Nanobody replacements against ribosomal protein bS20

The target is bS20, a protein of the small subunit of the bacterial ribosome. The site is a mostly helical surface where positively charged lysines and arginines lie among hydrophobic side chains.

Target sequence: MPILHAAYKAIKVTKRRAARNQSVGSRLKTETKKFIDLIASKKLDQAKTQLNKLISELDRASSKGVIHRKKASRKKSRLMKRLKSASTS

The binder is a nanobody (VHH) of 119 residues, starting from this sequence: QVQLQESGGGLVQPGGSLRLSCAASGFTFELATMYWVRQAPEKGLEWVSTIYAFDGETYYKDSVKGRFTVSRDNAKNTLYLQMNSLKPEDAAQYYCARGDILTDDIDYRGQGTQVTVSS

Modelled complex:
Amino acid sequence: MPILHAAYKAIKVTKRRAARNQSVGSRLKTETKKFIDLIASKKLDQAKTQLNKLISELDRASSKGVIHRKKASRKKSRLMKRLKSASTS
Amino acid sequence: QVQLQESGGGLVQPGGSLRLSCAASGFTFELATMYWVRQAPEKGLEWVSTIYAFDGETYYKDSVKGRFTVSRDNAKNTLYLQMNSLKPEDAAQYYCARGDILTDDIDYRGQGTQVTVSS
Repeated sequence: MPILHAAYKAIKVTKRRAARNQSVGSRLKTETKKFIDLIASKKLDQAKTQLNKLISELDRASSKGVIHRKKASRKKSRLMKRLKSASTS
Repeated sequence: QVQLQESGGGLVQPGGSLRLSCAASGFTFELATMYWVRQAPEKGLEWVSTIYAFDGETYYKDSVKGRFTVSRDNAKNTLYLQMNSLKPEDAAQYYCARGDILTDDIDYRGQGTQVTVSS
């Protein structure tokens, strides 16, 4: 049945994309938690280094098509604002 | 396992106030962008408010601006919605929702809490 075959194909694509996204998401979560912990510990120079790593990871994820370029840019901007607010307080 | 548990709904008169809470567990709450969405009978799911991870910026549907305030307490893993000057059109099942860490797209939603505004 053509509809069942198309549904099966969509399920396969979703499963593969979900696994790739989960791997990238798990890495991003780990590196972001390190960033937040560095800010909480007032280690702002180390937090800046970690932010640059996060920016690189988001750019890589965008180039691989894991996330849309505009969403990656917005997330980078929000992480930069988080460090900026910690630096001025 | 991811859990989102809303509470604080109830019956109020027009012009009244309610404060909704959403207790989160099973994920690192402070890294997630969070949402309030609602659904009235015979209507689709409607976005109400967003509070972003990291910078805490907030955004609201136009019809609730100035009346609703979203906030979060990352230490308590809790999301809040303060609803003031409630109108009959605000009556709905209210859900908190989590954004995916990569895309901020909603990937999890709680069971909801009912808000009823009686005349």

Numbering is sequential along each chain and follows no antibody scheme. Nothing here is measured in a lab: the structures and the effect of every replacement are computed predictions. Each mutant changes a binder residue in the running best, initially the starting design, and is compared with that running best.

1. What does L102F do in CDR3, where the binder's Leu102 rests against target Asn21, Val24, Gly25 and Ile67? Predicted binding is far weaker. The mutant has no reliable pose from which to read contacts, but a rigid aromatic ring may be too bulky for the space leucine occupies.

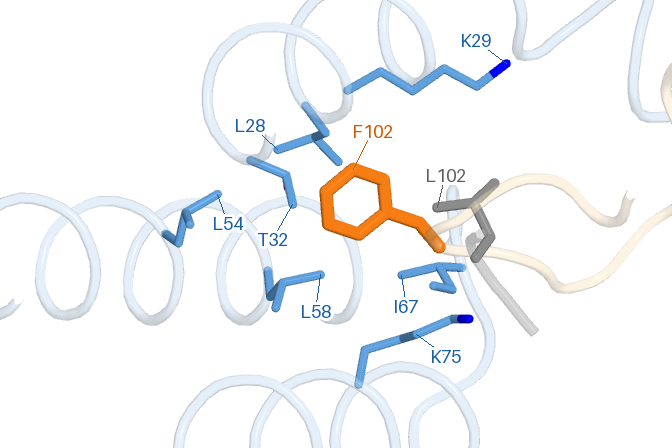
L102F is shown with the old side chain in gray, the new one in orange and target residues, including Leu28, Ile67 and Lys75, in blue. The close-ups each come from a single predicted structure, whose polar contacts are dashed; the text follows the consensus of the predictions, so the two can differ.

2. The binder's Thr28, in CDR1, only grazes target Lys29, so what follows from T28D? Predicted affinity rises sharply, and this mutant becomes the running best. Asp28 forms a salt bridge with Lys29, and binder Phe54 gains contact with target Ile36. The likely benefit is a negative charge placed beside a positive stretch of helix.

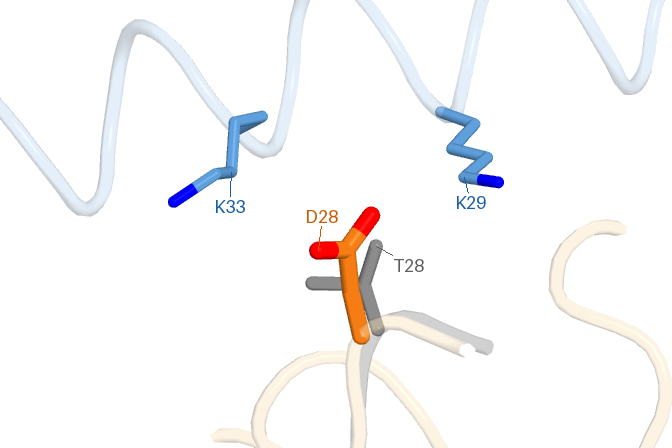
T28D is shown with target Lys29 and Lys33.

3. How does D55Y fare in CDR2, where binder Asp55 lies against target Arg78 and Lys81 and forms salt bridges with both? Predicted binding is much weaker, so Asp55 stays. The mutant cannot be placed on the target with confidence. Tyrosine is larger and uncharged, and probably cannot make up for the lost charge pairing.

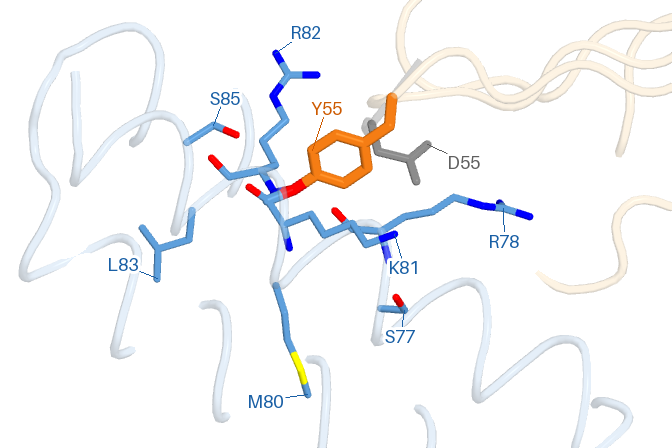
D55Y is shown with target residues including Arg78, Lys81 and Arg82.

4. What happens with Y35W, given that the binder's Tyr35 in CDR1 makes no consistent contact with the target? Predicted affinity falls steeply. No dependable pose emerges, and the contacts do not explain the loss. One possibility is that the larger ring disturbs the packing that supports the binder's own loops.

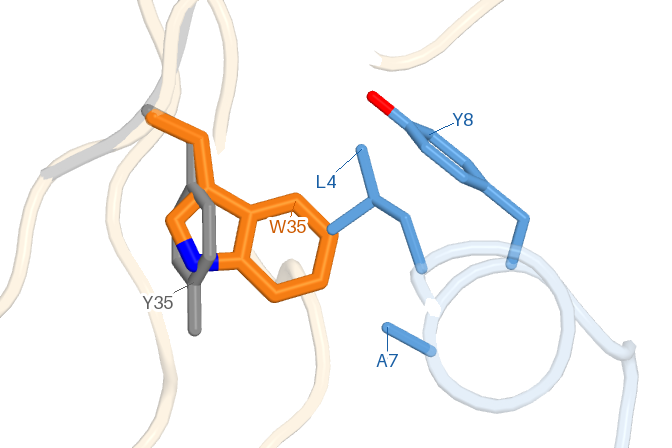
Y35W is overlaid on the earlier design's pose, with target Leu4, Ala7 and Tyr8.

5. Binder Thr103 in CDR3 makes a backbone hydrogen bond to target Lys71; what is the effect of T103D? The result is far weaker predicted binding. The mutant's position on the target is uncertain. Although an acid can pair with lysine, threonine's branched side chain may matter more here, by shaping the loop for that backbone bond.

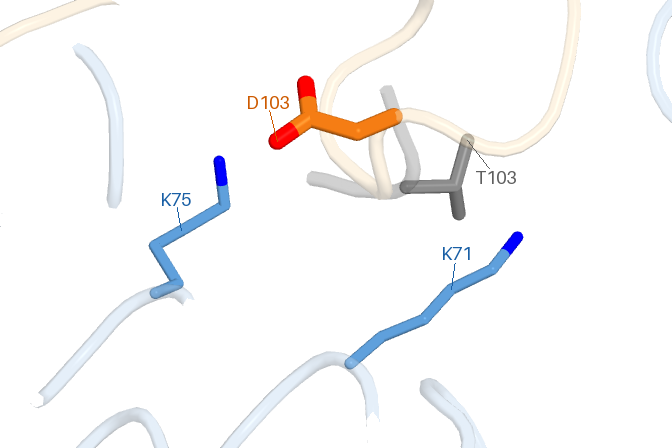
T103D is overlaid on the earlier design's pose, with target Lys71 and Lys75.

6. What comes of Y52W in CDR2, where the binder's Tyr52 leans on target Arg78? Predicted affinity falls a long way. Trp52 touches target Arg74 as well as Arg78, but binder Asp55 loses its salt bridge to target Lys81, and binder Trp47 leaves target Leu4. The bigger ring may make room for itself at the expense of other contacts.

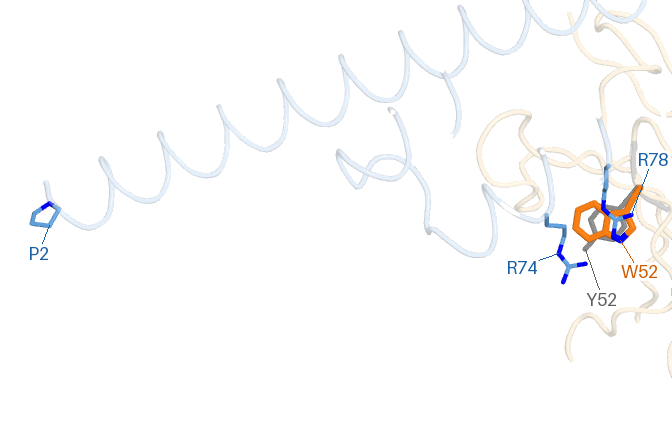
Y52W is shown with target Pro2, Arg74 and Arg78.

7. Binder Glu57 in CDR2 forms a salt bridge with target Arg78, so how does the design respond to E57R? Its predicted binding becomes much weaker. No trustworthy pose is found. Reversing the charge probably turns attraction into repulsion beside this basic part of the target.

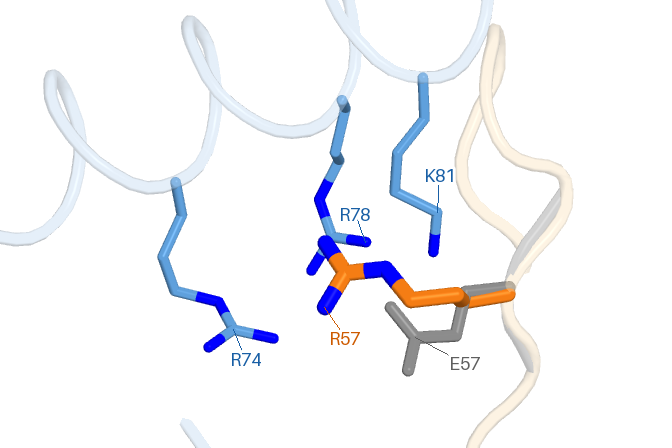
E57R is overlaid on the earlier design's pose, with target Arg74, Arg78 and Lys81.

8. What does Y52F do, removing the hydroxyl from the binder tyrosine that lies against target Arg78? Predicted affinity is essentially unchanged, and the running best keeps Tyr52. Phe52 holds the same contact, while binder Ile101 loses touch with target Gly25. This suggests that the ring does the work and the hydroxyl adds little.

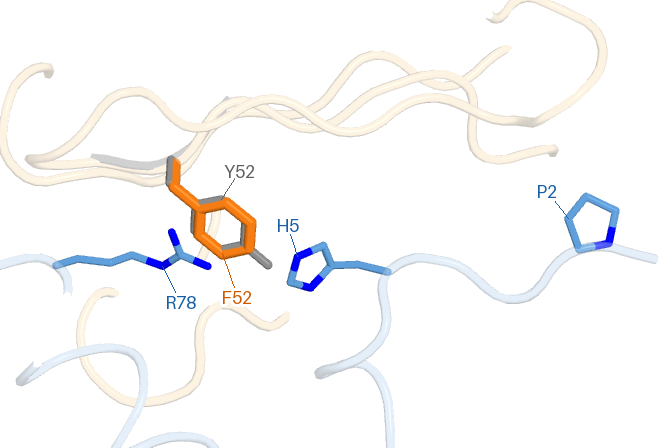
Y52F is shown with target Pro2, His5 and Arg78.

9. In CDR1, binder Leu31 sits against target Thr32 and Lys33; how does L31D turn out? Predicted binding is weaker by a wide margin. The mutant settles into no reliable pose. Leucine probably covers the nonpolar parts of these target side chains, which a short, charged aspartate cannot do.

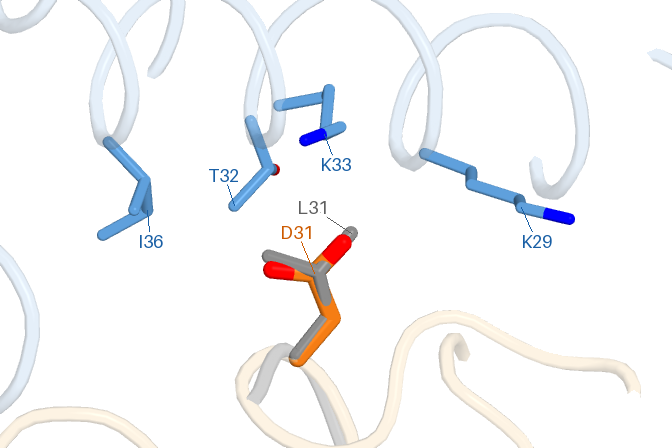
L31D is overlaid on the earlier design's pose, with target Lys29, Thr32, Lys33 and Ile36.

10. What if Y52Q puts a flexible amide in place of the binder ring that meets target Arg78? There is a large fall in predicted affinity. The pose is too uncertain to interpret. With phenylalanine tolerated and both tryptophan and glutamine costly, the position appears to need an aromatic ring of about tyrosine's size.

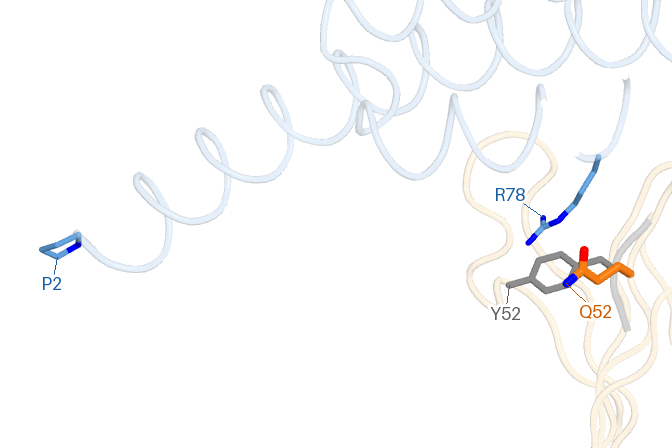
Y52Q is shown with target Pro2 and Arg78.

11. How does L31Q compare with the binder's Leu31, which contacts target Thr32 and Lys33? Predicted binding is weaker, and leucine stays. Gln31 keeps the Thr32 contact and hydrogen bonds to the backbone of target Lys29. Binder Glu30 now touches target Ile36 and avoids the like charge of target Asp37, but loses its salt bridge to Lys33, while binder Phe54 loses Ile36. The new contacts apparently do not repay the lost packing and charge pairing.

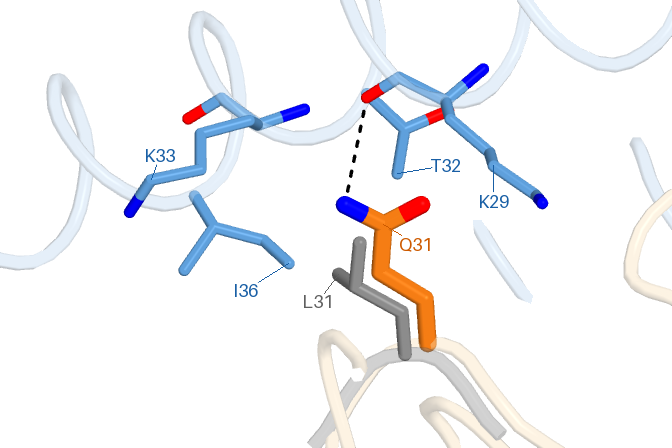
L31Q is shown with target Lys29, Thr32, Lys33 and Ile36.

12. In the running best, binder Leu102 touches target Val24, Val66 and Ile67; what does L102M bring? Predicted affinity falls. Met102 keeps those contacts and also reaches target Asn21, Gly25 and Leu28, while binder Ile101 loses Gly25. Wider contact does not ensure a better fit, perhaps because flexible methionine costs more to hold in place than compact, branched leucine.

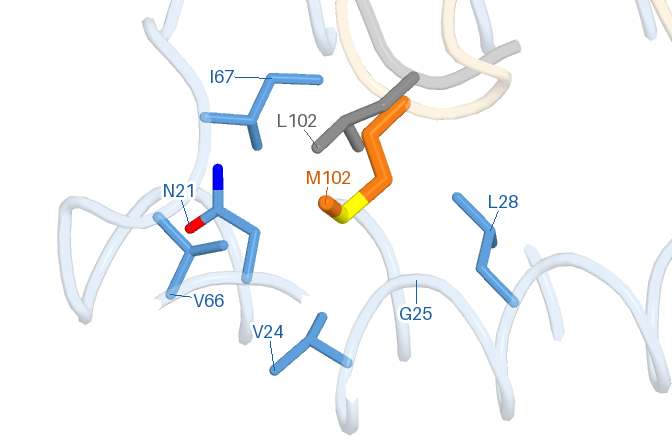
L102M is shown with target Asn21, Val24, Gly25, Leu28, Val66 and Ile67.

13. What is the effect of F54G in CDR2, where binder Phe54 nestles among target Thr32, Ile36, Arg78, Leu79 and Arg82? Far weaker binding is predicted. The mutant has no convincing placement. Glycine removes a ring that spans two helical segments of the target, which probably leaves a gap and may also loosen the loop.

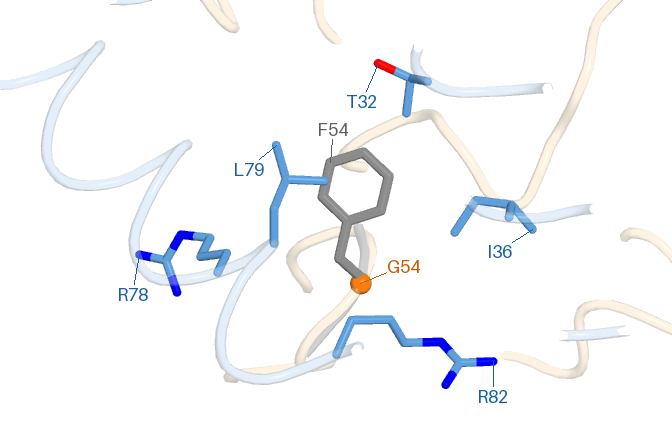
F54G is overlaid on the earlier design's pose, with target Thr32, Ile36, Arg78, Leu79 and Arg82.

14. Binder Ile101 in CDR3 lies against target Gly25, Leu28 and Lys29 and makes a backbone hydrogen bond to target Lys75; how does I101F fare? Predicted binding is stronger, and the replacement joins T28D in the running best. Phe101 keeps the hydrogen bond and the contacts with Leu28 and Lys29, trading Gly25 for target Thr32. Binder Leu102 gains Gly25 and loses target Val24, while binder Trp47 loses target Leu4 and binder Asp55 loses its salt bridge to target Lys81. The broad ring probably covers the helix well enough to outweigh those losses.

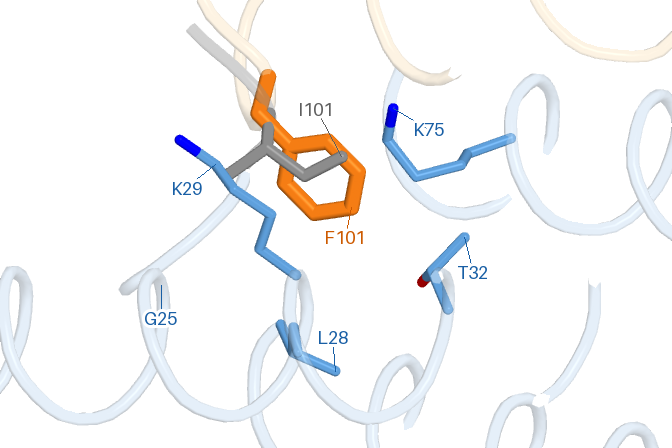
I101F is shown with target Gly25, Leu28, Lys29, Thr32 and Lys75.

15. With Phe101 in the binder, what does L31D do to a leucine that now touches target Lys29, Thr32 and Lys33? Predicted affinity falls sharply. The binder takes a different pose, in which Asp31 forms salt bridges with target Arg74 and Arg78. Aspartate is costly in both backgrounds, suggesting that leucine's nonpolar packing helps anchor the original arrangement.

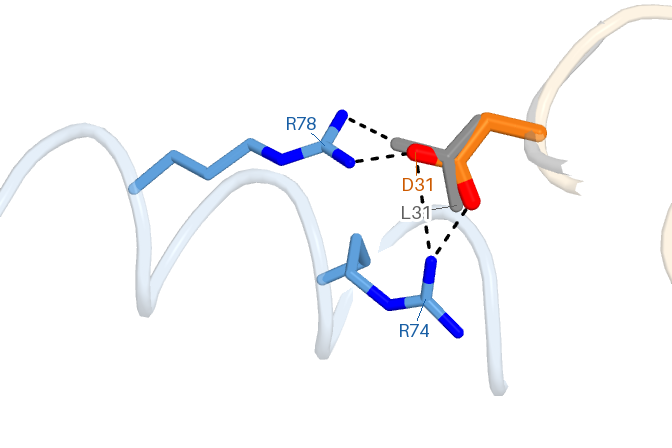
L31D is shown with target Arg74 and Arg78, with the earlier binder overlaid on the mutant's pose.

16. What follows from F101L, where the binder's ring covers target Leu28, Lys29 and Thr32 and its backbone bonds to target Lys75? Predicted binding is weaker, so Phe101 stays. Leu101 retains the hydrogen bond but packs only against Lys29. Binder Leu31 loses Lys29, and binder Leu102 trades target Gly25 for Ile67. Binder Asp28 regains a salt bridge to Lys29 that the running best lacks, and binder Leu45 meets target Tyr8, but these gains seem too small to replace the ring's coverage.

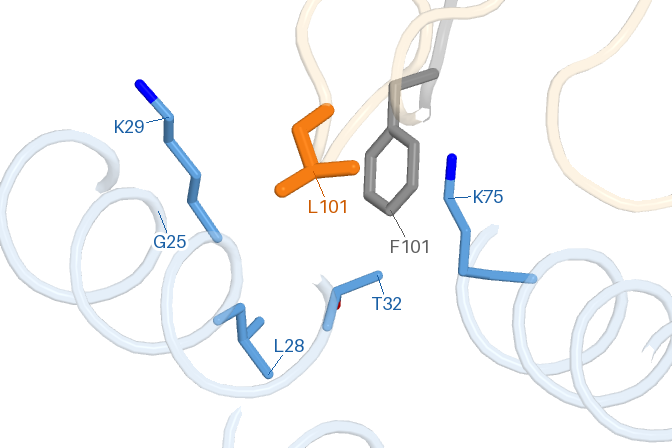
F101L is shown with target Gly25, Leu28, Lys29, Thr32 and Lys75.

17. How does T103Q affect the design, given binder Thr103's backbone hydrogen bond to target Lys71? Predicted affinity falls heavily. The pose shifts, Gln103 makes no lasting target contact, and binder Leu31 loses target Lys33. Both aspartate and glutamine are costly here, which supports the inference that threonine helps set the shape of CDR3.

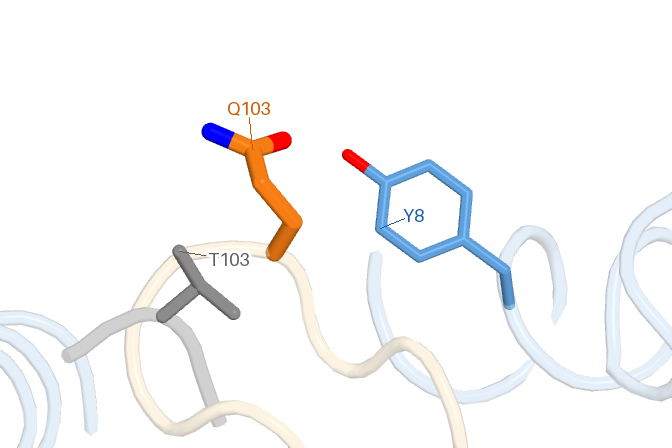
T103Q is shown with target Tyr8, with the earlier binder overlaid on the mutant's pose.

The best design overall is mutant 14, carrying T28D+I101F. Its predicted binding is far stronger than that of the starting design, and its interface is modelled with confidence.

Final sequence: QVQLQESGGGLVQPGGSLRLSCAASGFDFELATMYWVRQAPEKGLEWVSTIYAFDGETYYKDSVKGRFTVSRDNAKNTLYLQMNSLKPEDAAQYYCARGDFLTDDIDYRGQGTQVTVSS

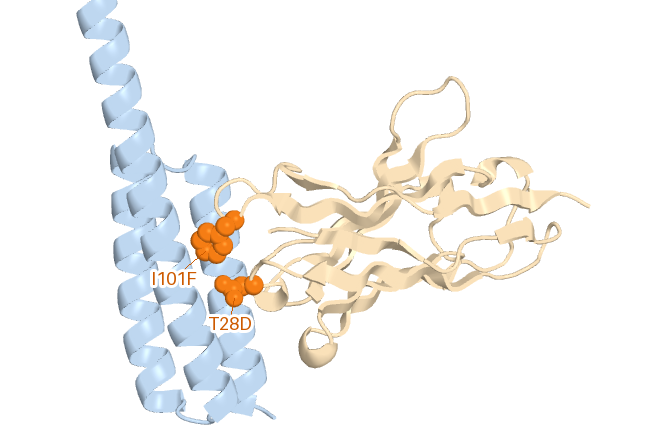
The whole final complex is shown with the target in pale blue, the binder in pale orange and the T28D+I101F side chains as orange spheres.

Against this target, the predictions favor well-fitted hydrophobic side chains with acidic residues around them. Binder Leu31, Phe54 and Phe101 together cover the target helix from Leu28 to Ile36, and Phe54 also reaches target Arg78 and Leu79. Among the side chains compared, binder position 101 does best with phenylalanine, and positions 31 and 102 with leucine. Position 52 accepts tyrosine or phenylalanine. Position 103 favors threonine, and backbone hydrogen bonds from positions 101 and 103 tie CDR3 to target Lys75 and Lys71.

Around that core, binder Asp55 and Glu57 pair with target Arg78, binder Glu30 with target Lys33, and binder Asp105 with target Lys71, although positions 30 and 105 are not varied here. Aspartate at binder position 28 gives a large predicted gain, even though its salt bridge to target Lys29 is not a steady feature of the final model.

The predictions disfavor giving up the acids at binder positions 55 and 57, removing the rings at 52 and 54, putting polar side chains at 31, and adding bulk at 35, 52 or 102. A nearby lysine is not reason enough to add an acid: aspartate is favored where the old residue makes little contact, as at 28, and disfavored where that residue already packs or seems to shape a loop, as at 31 and 103.